Client: The target is single-stranded DNA-binding protein from Lacticaseibacillus: MNNVNLIGRIATDVKTGNGVVSSLLAVHRIYHSQDGQDTDFIPLSVFGHQADNFEKMVKKGQMIGIDGSIKTSEYIDKSTGEKKYGWSVALSHFYLLDSGHHDASPKA

The starting binder is a nanobody, numbered sequentially along its chain: EVQLVESGGGLVQPGRSLTLSCAASGFSLFGLLAGWYRQAPGKQRELVAAIYFKLEVYADSVKGRFTISRDNAKNSIYLQMNSLRPEDTALYYCAAKDLLTGRTYWGQGTQVTVSS

A model of the two together, with the target as the first chain:
């Protein structure tokens, strides 16, 4: 069983590379942590036609719900040859949770 | 020895620019969530900007004015701060977090003062 369910706000503009859409989900911690950080940044990966939908429908700052699975990956730094292991949530479904959309921010 | 070293802070007039630099030694920034936090006297430390691979996060208060970047070959991150305001006055810390292990590295901070 590999199942992840999260609610949070999209913290970045979405980035597309090689058919994969990437972003960070800001998930607010329920309790104030001792390190003074109240937010976990969860890397998201979106593949296939869901990536196209996500890129079109999801904006930075929107609150979304997601379900997906943890995906581990190996990354190689082209400049140093160094390997790192990382993870992301491979998104299966997303749900836009902001229904009270308004132009309080200086965008548009 | 493992450390993050900030540089580039100073006293500037409002509307001017500064570039902060942060170099890591003893460990690699590659694959980490690396960024800048700031703390003004009497306030909580707050995130200013962070970078994770190609993904960039900005606090609303600095969006459009500040730009974070990373140079993997120099094992460094940078914060370009444009259109500085008095409310940007703070001690700026470099930080890096391994999202796999939760290990976090902090610099000692560099002071930025924006005053007439």
């Amino acid at each position: 069983m590999n199942n992840v369910n999260l609610i949070g706000r999209i913290a970045t503009d979405v980035k597309t590379g090689n058919g994969v859409v990437s972003s960070l989900l800001a998930v607010h911690r329920i309790y104030h942590s001792q390190d003074g950080q109240d937010t976990d940044f969860i890397p998201l990966s979106v593949f296939g036609h869901q990536a196209d939908n996500f890129e079109k429908m999801v904006k930075k700052g929107q609150m979304i719900g997601i379900d997906g699975s943890i995906k581990t990956s190996e990354y190689i730094d082209k400049s140093t040859g160094e390997k790192k292991y990382g993870w992301s949530v491979a998104l299966s479904h997303f749900y836009l949770l902001d229904s009270g959309h308004h132009d309080a921010s200086p965008k548009a | 020895e493992v450390q993050l070293v900030e540089s580039g802070g100073g006293l500037v007039q409002p509307g001017r620019s500064l570039t902060l630099s942060c170099a890591a030694s003893g460990f690699s920034l590659f694959g980490l969530l690396a960024g800048w936090y700031r703390q003004a006297p009497g306030k909580q430390r707050e995130l200013v900007a962070a970078i994770y691979f190609k993904l960039e996060v900005y606090a609303d208060s600095v969006k459009g004015r500040f730009t974070i970047s990373r140079d993997n070959a120099k094992n460094s991150i940078y914060l370009q701060m444009n259109s500085l305001r008095p409310e940007d006055t703070a001690l700026y810390y470099c930080a890096a977090k391994d999202l796999l292990t939760g290990r976090t590295y902090w610099g000692q901070g560099t002071q930025v003062t924006v005053s007439s």

Consultant: All structures and binding effects discussed here are computed, not measured in a laboratory.

Client: The first step makes Leu55→Ser and Glu56→Leu in the binder's CDR2. Leu55 rests against target Thr12, Lys15, Ser22, Ser23 and Leu24, while Glu56 grazes target Ala11 and Thr12. What happens?

Consultant: Predicted affinity falls steeply, and no reliable pose emerges. Serine is probably too small to cover leucine's patch, though Leu56 may contribute.

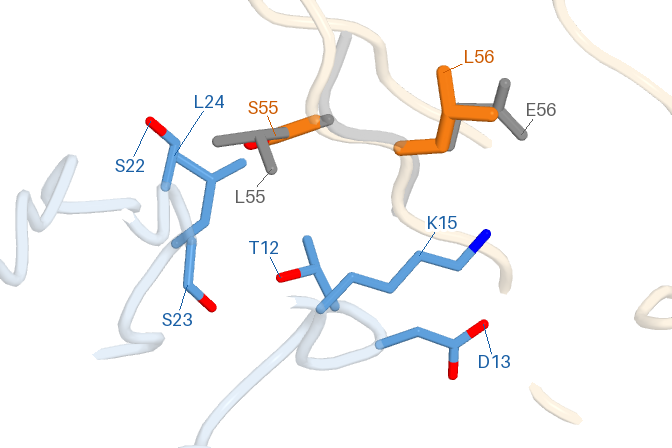
Leu55→Ser and Glu56→Leu near target Thr12, Lys15 and Leu24, with old side chains gray, new ones orange and target residues blue. These views use one predicted model apiece and draw its polar contacts as dashes; a bond that most other predictions lack is treated as absent in the text.

Client: What about Leu55→Thr at that patch, with Lys97→Ser in CDR3? Lys97 sits near another positive charge, target Arg29.

Consultant: Computed binding goes far down, leaving the binder's placement uncertain. Any relief from repulsion may be outweighed by threonine's shorter reach.

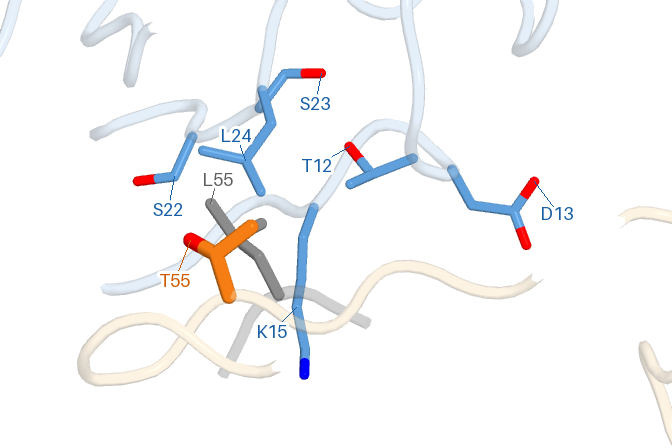
Leu55→Thr beside target Thr12, Ser22 and Leu24.

Client: And Leu55→Arg with Phe30→His? In CDR1, Phe30 lies against target Tyr75, Ile76, Asp77 and Lys84.

Consultant: Predicted affinity falls sharply, with no dependable pose. Arginine could repel target Lys15, and histidine offers less nonpolar surface than phenylalanine.

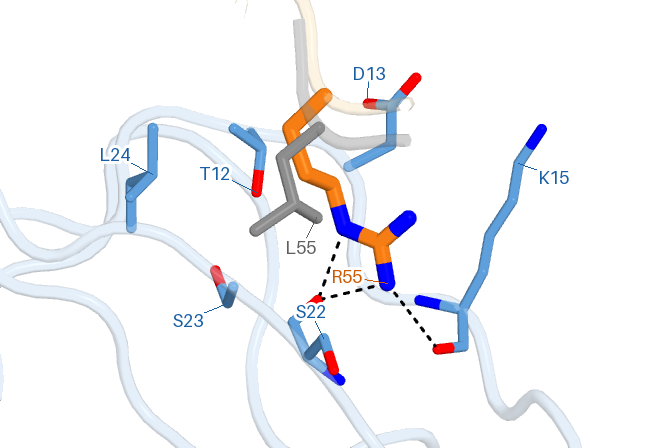
Leu55→Arg beside target Thr12, Asp13 and Lys15.

Client: Next come Lys54→Ile and Leu100→Arg. Lys54 brushes target Lys15, and CDR3's Leu100 leans on target Trp87.

Consultant: Down goes computed binding, by a wide margin. The new contacts are uncertain, but a long, charged arginine may fit poorly where leucine meets the tryptophan.

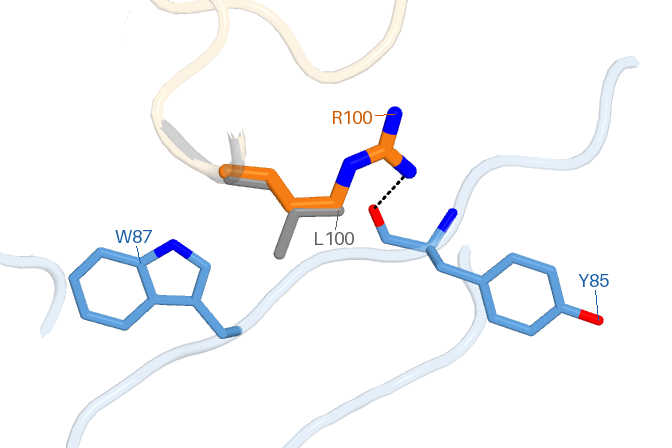
Leu100→Arg beside target Tyr85 and Trp87.

Client: Suppose Phe30→His comes with Phe53→Tyr? Both phenylalanines touch target Tyr75.

Consultant: There is a large fall in predicted affinity, and no settled pose. Both mutations add polarity around the target tyrosine, which may weaken packing. The starting sequence remains the working design.

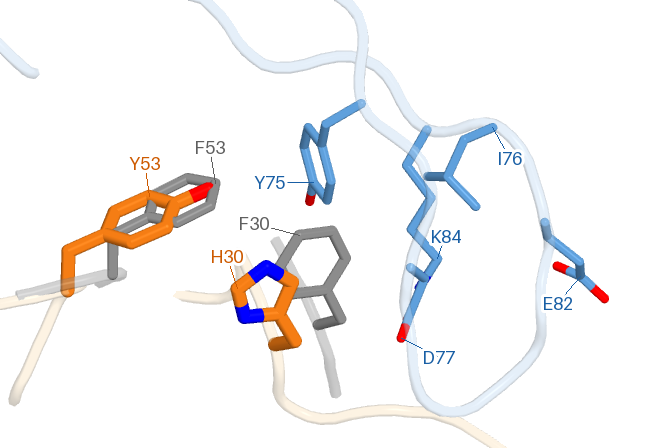
Phe30→His and Phe53→Tyr around target Tyr75, Asp77 and Lys84.

Client: How do Lys54→Glu and Leu55→His fare? Lys54 only skims target Lys15, while Leu55 covers the target's Thr12 and Ser22 patch.

Consultant: Predicted affinity rises, and this becomes the working design. His55 keeps leucine's packing and adds hydrogen bonds to target Thr12 and Ser22. Glu54 settles against target Lys15, and binder Trp106 gains contact with target Asp35. Histidine plausibly supplies both bulk and partners for the hydroxyl groups, while glutamate complements the lysine's charge. Neither can be credited alone.

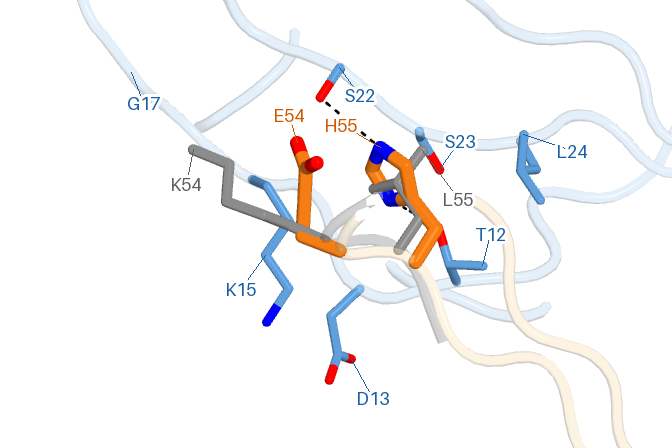
Leu55→His and Lys54→Glu near target Thr12, Lys15 and Ser22.

Client: From there, what of Phe53→Met and Thr104→Pro? Phe53 contacts target Tyr75, and CDR3's Thr104 just reaches target Gln37.

Consultant: Computed binding goes down. Met53 and Pro104 keep the same partners, so the contacts do not explain the loss.

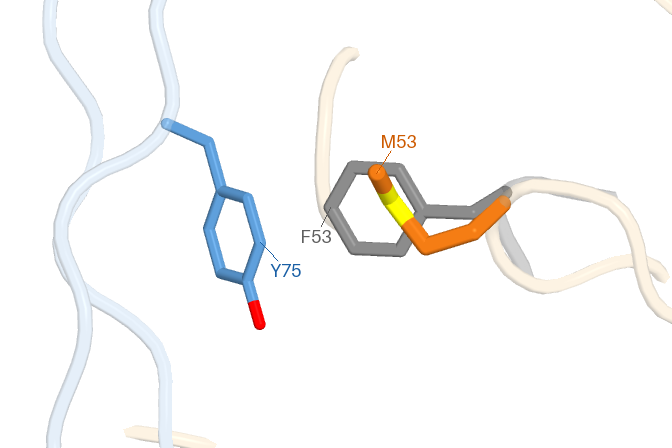
Phe53→Met beside target Tyr75.

Client: Now take Ser28→Phe and Phe30→Tyr in CDR1. Ser28 hydrogen-bonds to target Glu82, which Phe30 now touches too.

Consultant: Predicted affinity falls a long way, without a trustworthy pose. Phenylalanine cannot replace serine's side-chain hydrogen bond, and the added bulk may crowd the loop.

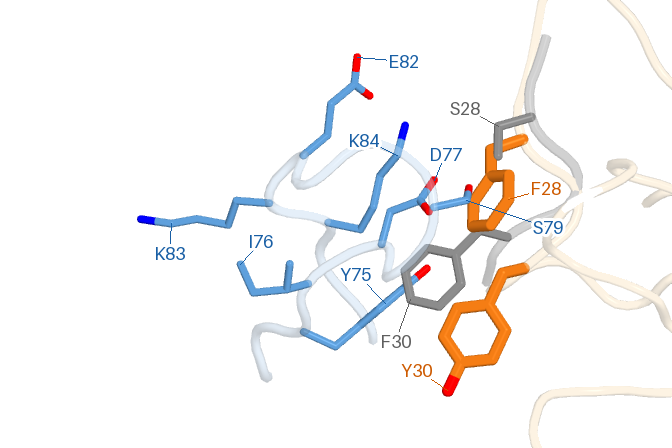
Phe30→Tyr and Ser28→Phe near target Tyr75, Asp77 and Glu82.

Client: In CDR3, what do Leu99→Val and Leu100→His do? Leu99 touches target Pro43 and bonds through its backbone to target Trp87. Leu100 rests on target Tyr85 and Trp87.

Consultant: Computed binding goes up, and both mutations join the working design. The pose shifts, with Val99 against target Phe41 and Pro43. His100 lies against target Gly86 and Trp87 and hydrogen-bonds to target Lys84 and Trp87, the latter involving backbone atoms. Elsewhere, binder His55 gains a bond to the backbone of target Asp13, while binder Leu47 leaves target Phe41. A ring that both packs and hydrogen-bonds may suit this strand, though valine or the shift could matter as much.

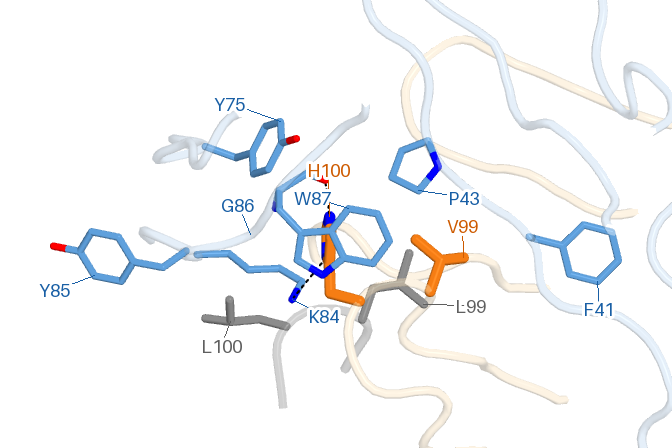
Leu100→His and Leu99→Val near target Phe41, Pro43, Lys84 and Trp87.

Client: The next step pairs Phe30→Asp with Val57→Ile. Phe30 spans target Tyr75, Ile76, Asp77, Glu82 and Lys84, and CDR2's Val57 meets target Thr12 and Lys60.

Consultant: Predicted affinity falls heavily. In a shifted pose, Asp30 makes backbone-mediated hydrogen bonds with target Lys78 and Lys84 but approaches negatively charged target Asp77. Ile57 touches target Thr12 and Pro106, and binder His55 loses its bond to that threonine. The larger isoleucine may disturb CDR2, with charge repulsion a possible further cost.

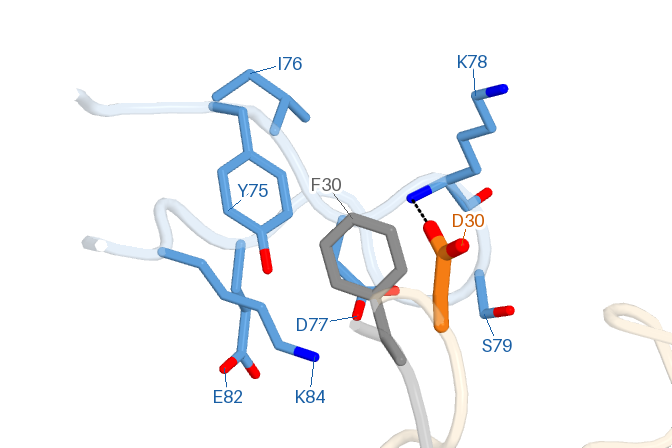
Phe30→Asp near target Asp77, Lys78 and Lys84.

Client: And Val57→Asp with His100→Asp? Val57 sits on target Thr12 and Lys60, while His100 bonds to target Lys84 and Trp87.

Consultant: Computed binding goes sharply down, and the pose is unresolved. Despite the nearby lysines, short charged side chains probably sacrifice packing and are costly to bury.

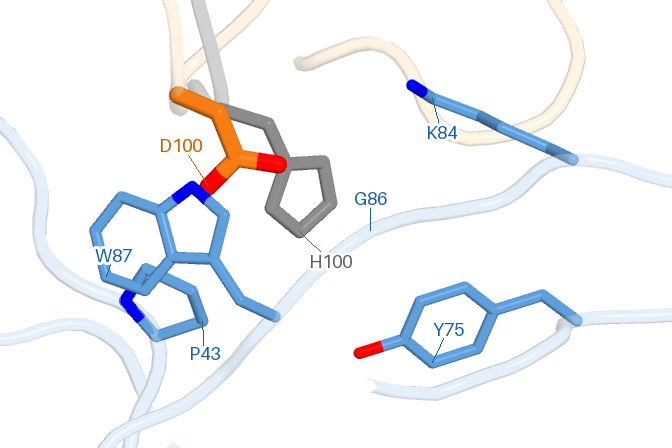
His100→Asp, overlaid on the earlier design's pose, near target Lys84, Gly86 and Trp87.

Client: What follows from Phe30→Asn and Tyr52→Leu? Phe30 covers the target's Tyr75 region, and CDR2's Tyr52 touches target Leu24.

Consultant: A steep fall in predicted affinity, with no clear placement. Losing aromatic surface at separate patches may be responsible.

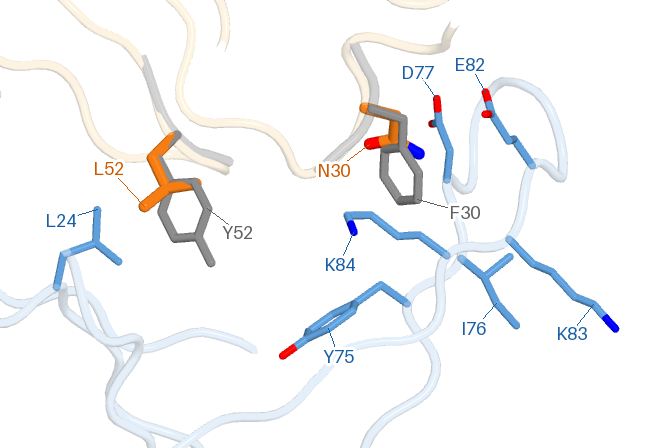
Phe30→Asn and Tyr52→Leu, overlaid on the earlier design's pose, near target Leu24, Tyr75 and Asp77.

Client: Consider Glu54→Arg and Lys97→Ala. Glu54 now grazes target Lys15, while Lys97 hydrogen-bonds to target Gln37 and lies along target Phe41.

Consultant: Computed binding goes far down, and no pose is convincing. Arginine would put positive charge back near the target lysine, and alanine is likely too short to keep Lys97's contacts.

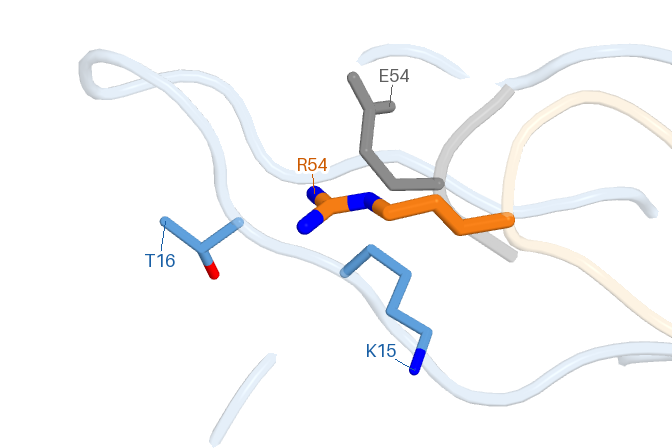
Glu54→Arg beside target Lys15 and Thr16.

Client: How about Ser28→Val and Leu32→Glu in CDR1? Ser28 bonds to target Glu82, and Leu32 lightly touches target Lys84.

Consultant: Predicted affinity falls greatly, leaving the contacts unknown. Losing serine's hydroxyl could matter, as with Phe28, but so could the new charge at binder position 32.

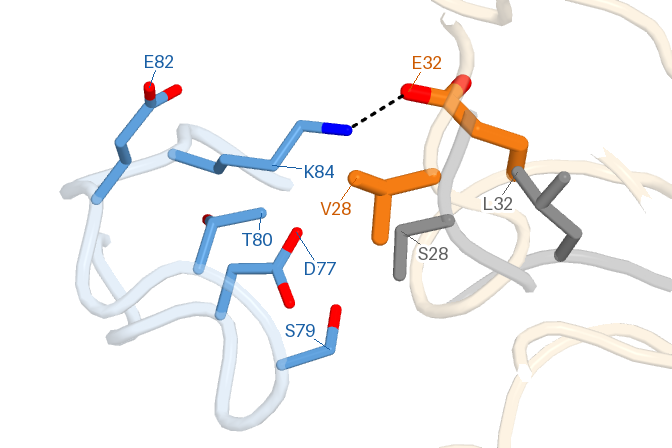
Ser28→Val and Leu32→Glu near target Asp77, Glu82 and Lys84.

Client: Then Asp98→Gln and His100→Tyr? In CDR3, Asp98 forms a salt bridge with target Lys84, and His100 bonds to that lysine and target Trp87.

Consultant: This sends computed binding far down, with no reliable pose. Neutral glutamine cannot keep the salt bridge, and tyrosine may be too long to reproduce histidine's bonds.

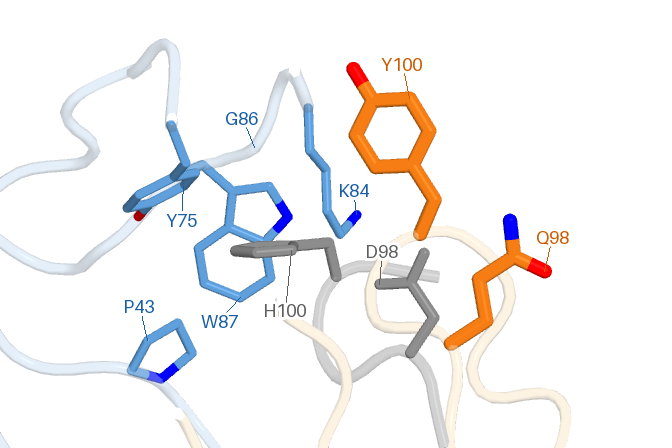
His100→Tyr and Asp98→Gln, overlaid on the earlier design's pose, near target Lys84 and Trp87.

Client: What if Tyr52→Leu accompanies Phe53→Tyr? The old rings contact target Leu24 and Tyr75, respectively.

Consultant: Predicted affinity falls sharply, and placement is uncertain. Each mutation also appears in an earlier losing pair, which suggests, without proving, that the original rings fit better.

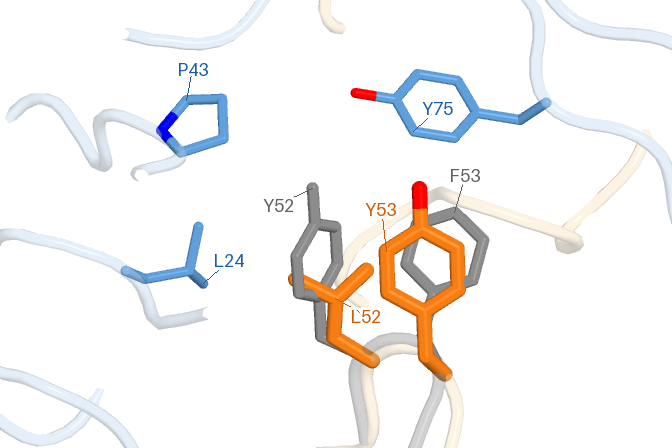
Phe53→Tyr and Tyr52→Leu, overlaid on the earlier design's pose, near target Leu24, Pro43 and Tyr75.

Client: Another step combines Phe30→Asp with Val99→Met. Phe30 still covers the target's Tyr75 region, and Val99 touches target Phe41 and Pro43.

Consultant: Predicted affinity rises, making this the working design. The pose shifts, and Asp30 hydrogen-bonds through its own backbone to target Tyr75 and also bonds to the backbone of target Lys78. It nestles against that lysine and target Asp77, despite the latter's like charge. Met99 trades valine's packing for a backbone bond to target Trp87.

Binder Ser28 switches from target Glu82 to Asp77, and the binder's framework residues Tyr37 and Arg45 reach target Gln37 and Asp35. Because Asp30 also appears in a heavy loss with Ile57, its value seems to depend on the accompanying mutation and the resulting pose.

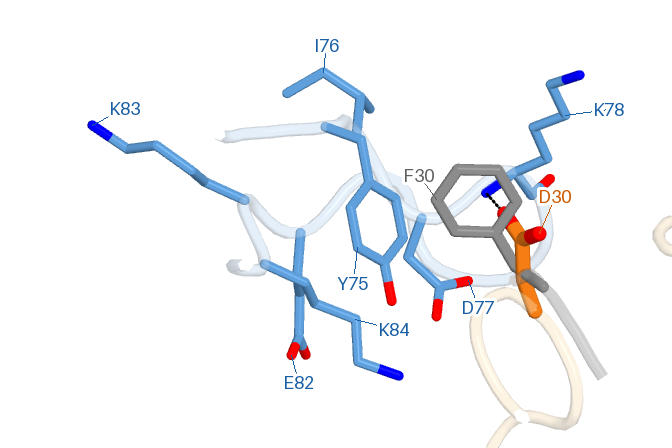
Phe30→Asp near target Tyr75, Asp77 and Lys78.

Client: What about Gly31→Asp and Phe53→Trp? CDR1's Gly31 skims target Tyr75, where Phe53 rests.

Consultant: Computed binding goes steeply down, without a dependable pose. Both replacements are larger and may crowd the tyrosine, and losing glycine could restrict the loop.

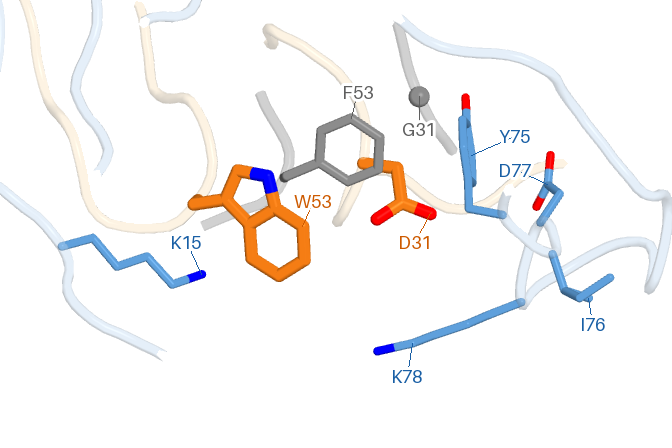
Gly31→Asp and Phe53→Trp near target Tyr75, Asp77 and Lys78.

Client: And Phe53→Leu with Glu54→Phe? Phe53 meets target Tyr75, while Glu54 now lies against target Lys15 and hydrogen-bonds to target Ser22.

Consultant: The fall in predicted affinity is large, and the pose is unclear. Giving up aromatic pairing along with glutamate's charge and hydrogen bond is a plausible cause. The working design stays unchanged.

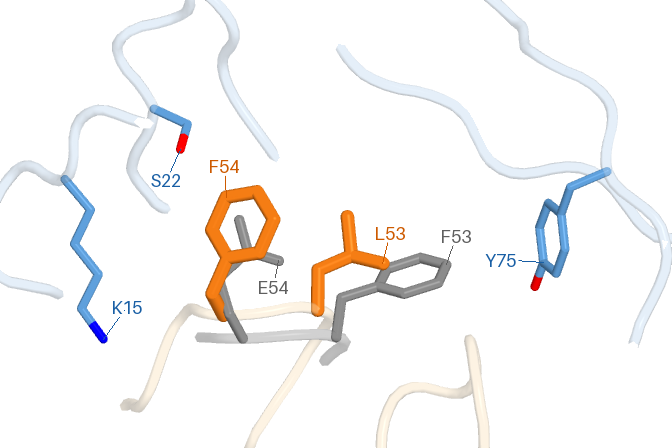
Glu54→Phe and Phe53→Leu near target Lys15, Ser22 and Tyr75.

Client: Which design is best overall?

Consultant: The one carrying Phe30→Asp, Lys54→Glu, Leu55→His, Leu99→Met and Leu100→His. Its interface is confidently modelled, and its predicted affinity is far above the start: EVQLVESGGGLVQPGRSLTLSCAASGFSLDGLLAGWYRQAPGKQRELVAAIYFEHEVYADSVKGRFTISRDNAKNSIYLQMNSLRPEDTALYYCAAKDMHTGRTYWGQGTQVTVSS

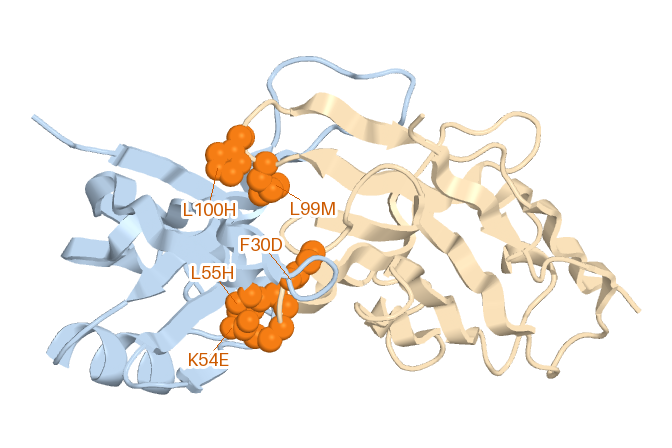
The whole final complex, with the target pale blue, the binder pale orange and side chains that differ from the start as orange spheres.

Client: So what does this target want from a binder?

Consultant: Since the mutations come in pairs, individual preferences are inferred. In CDR2, the predictions favor a side chain at 55 that both packs and hydrogen-bonds, as histidine does at target Thr12 and Ser22, and an acid at 54 facing target Lys15. They also favor keeping binder Tyr52 against target Leu24 and Pro43, binder Phe53 against target Tyr75, and a compact valine at 57.

In CDR3, they favor histidine at 100 and a nonpolar residue at 99, here bonding to the target's Tyr85 to Trp87 strand. In CDR1, they favor a small hydrogen-bond donor at 28, with aspartate at 30 succeeding only alongside Met99. Binder Leu33 and Leu47 cover target Phe41, while other framework residues meet target Asp35 and Gln37.

The predictions disfavor pairs that put serine, threonine or arginine at binder position 55, put arginine, aspartate or tyrosine at 100, or replace Ser28, Tyr52 or Phe53. Nearby like charges are not reason enough to mutate: binder Lys97 sits close to target Arg29 yet ends up in a salt bridge with target Asp40, and computed binding goes far down in both steps that replace it.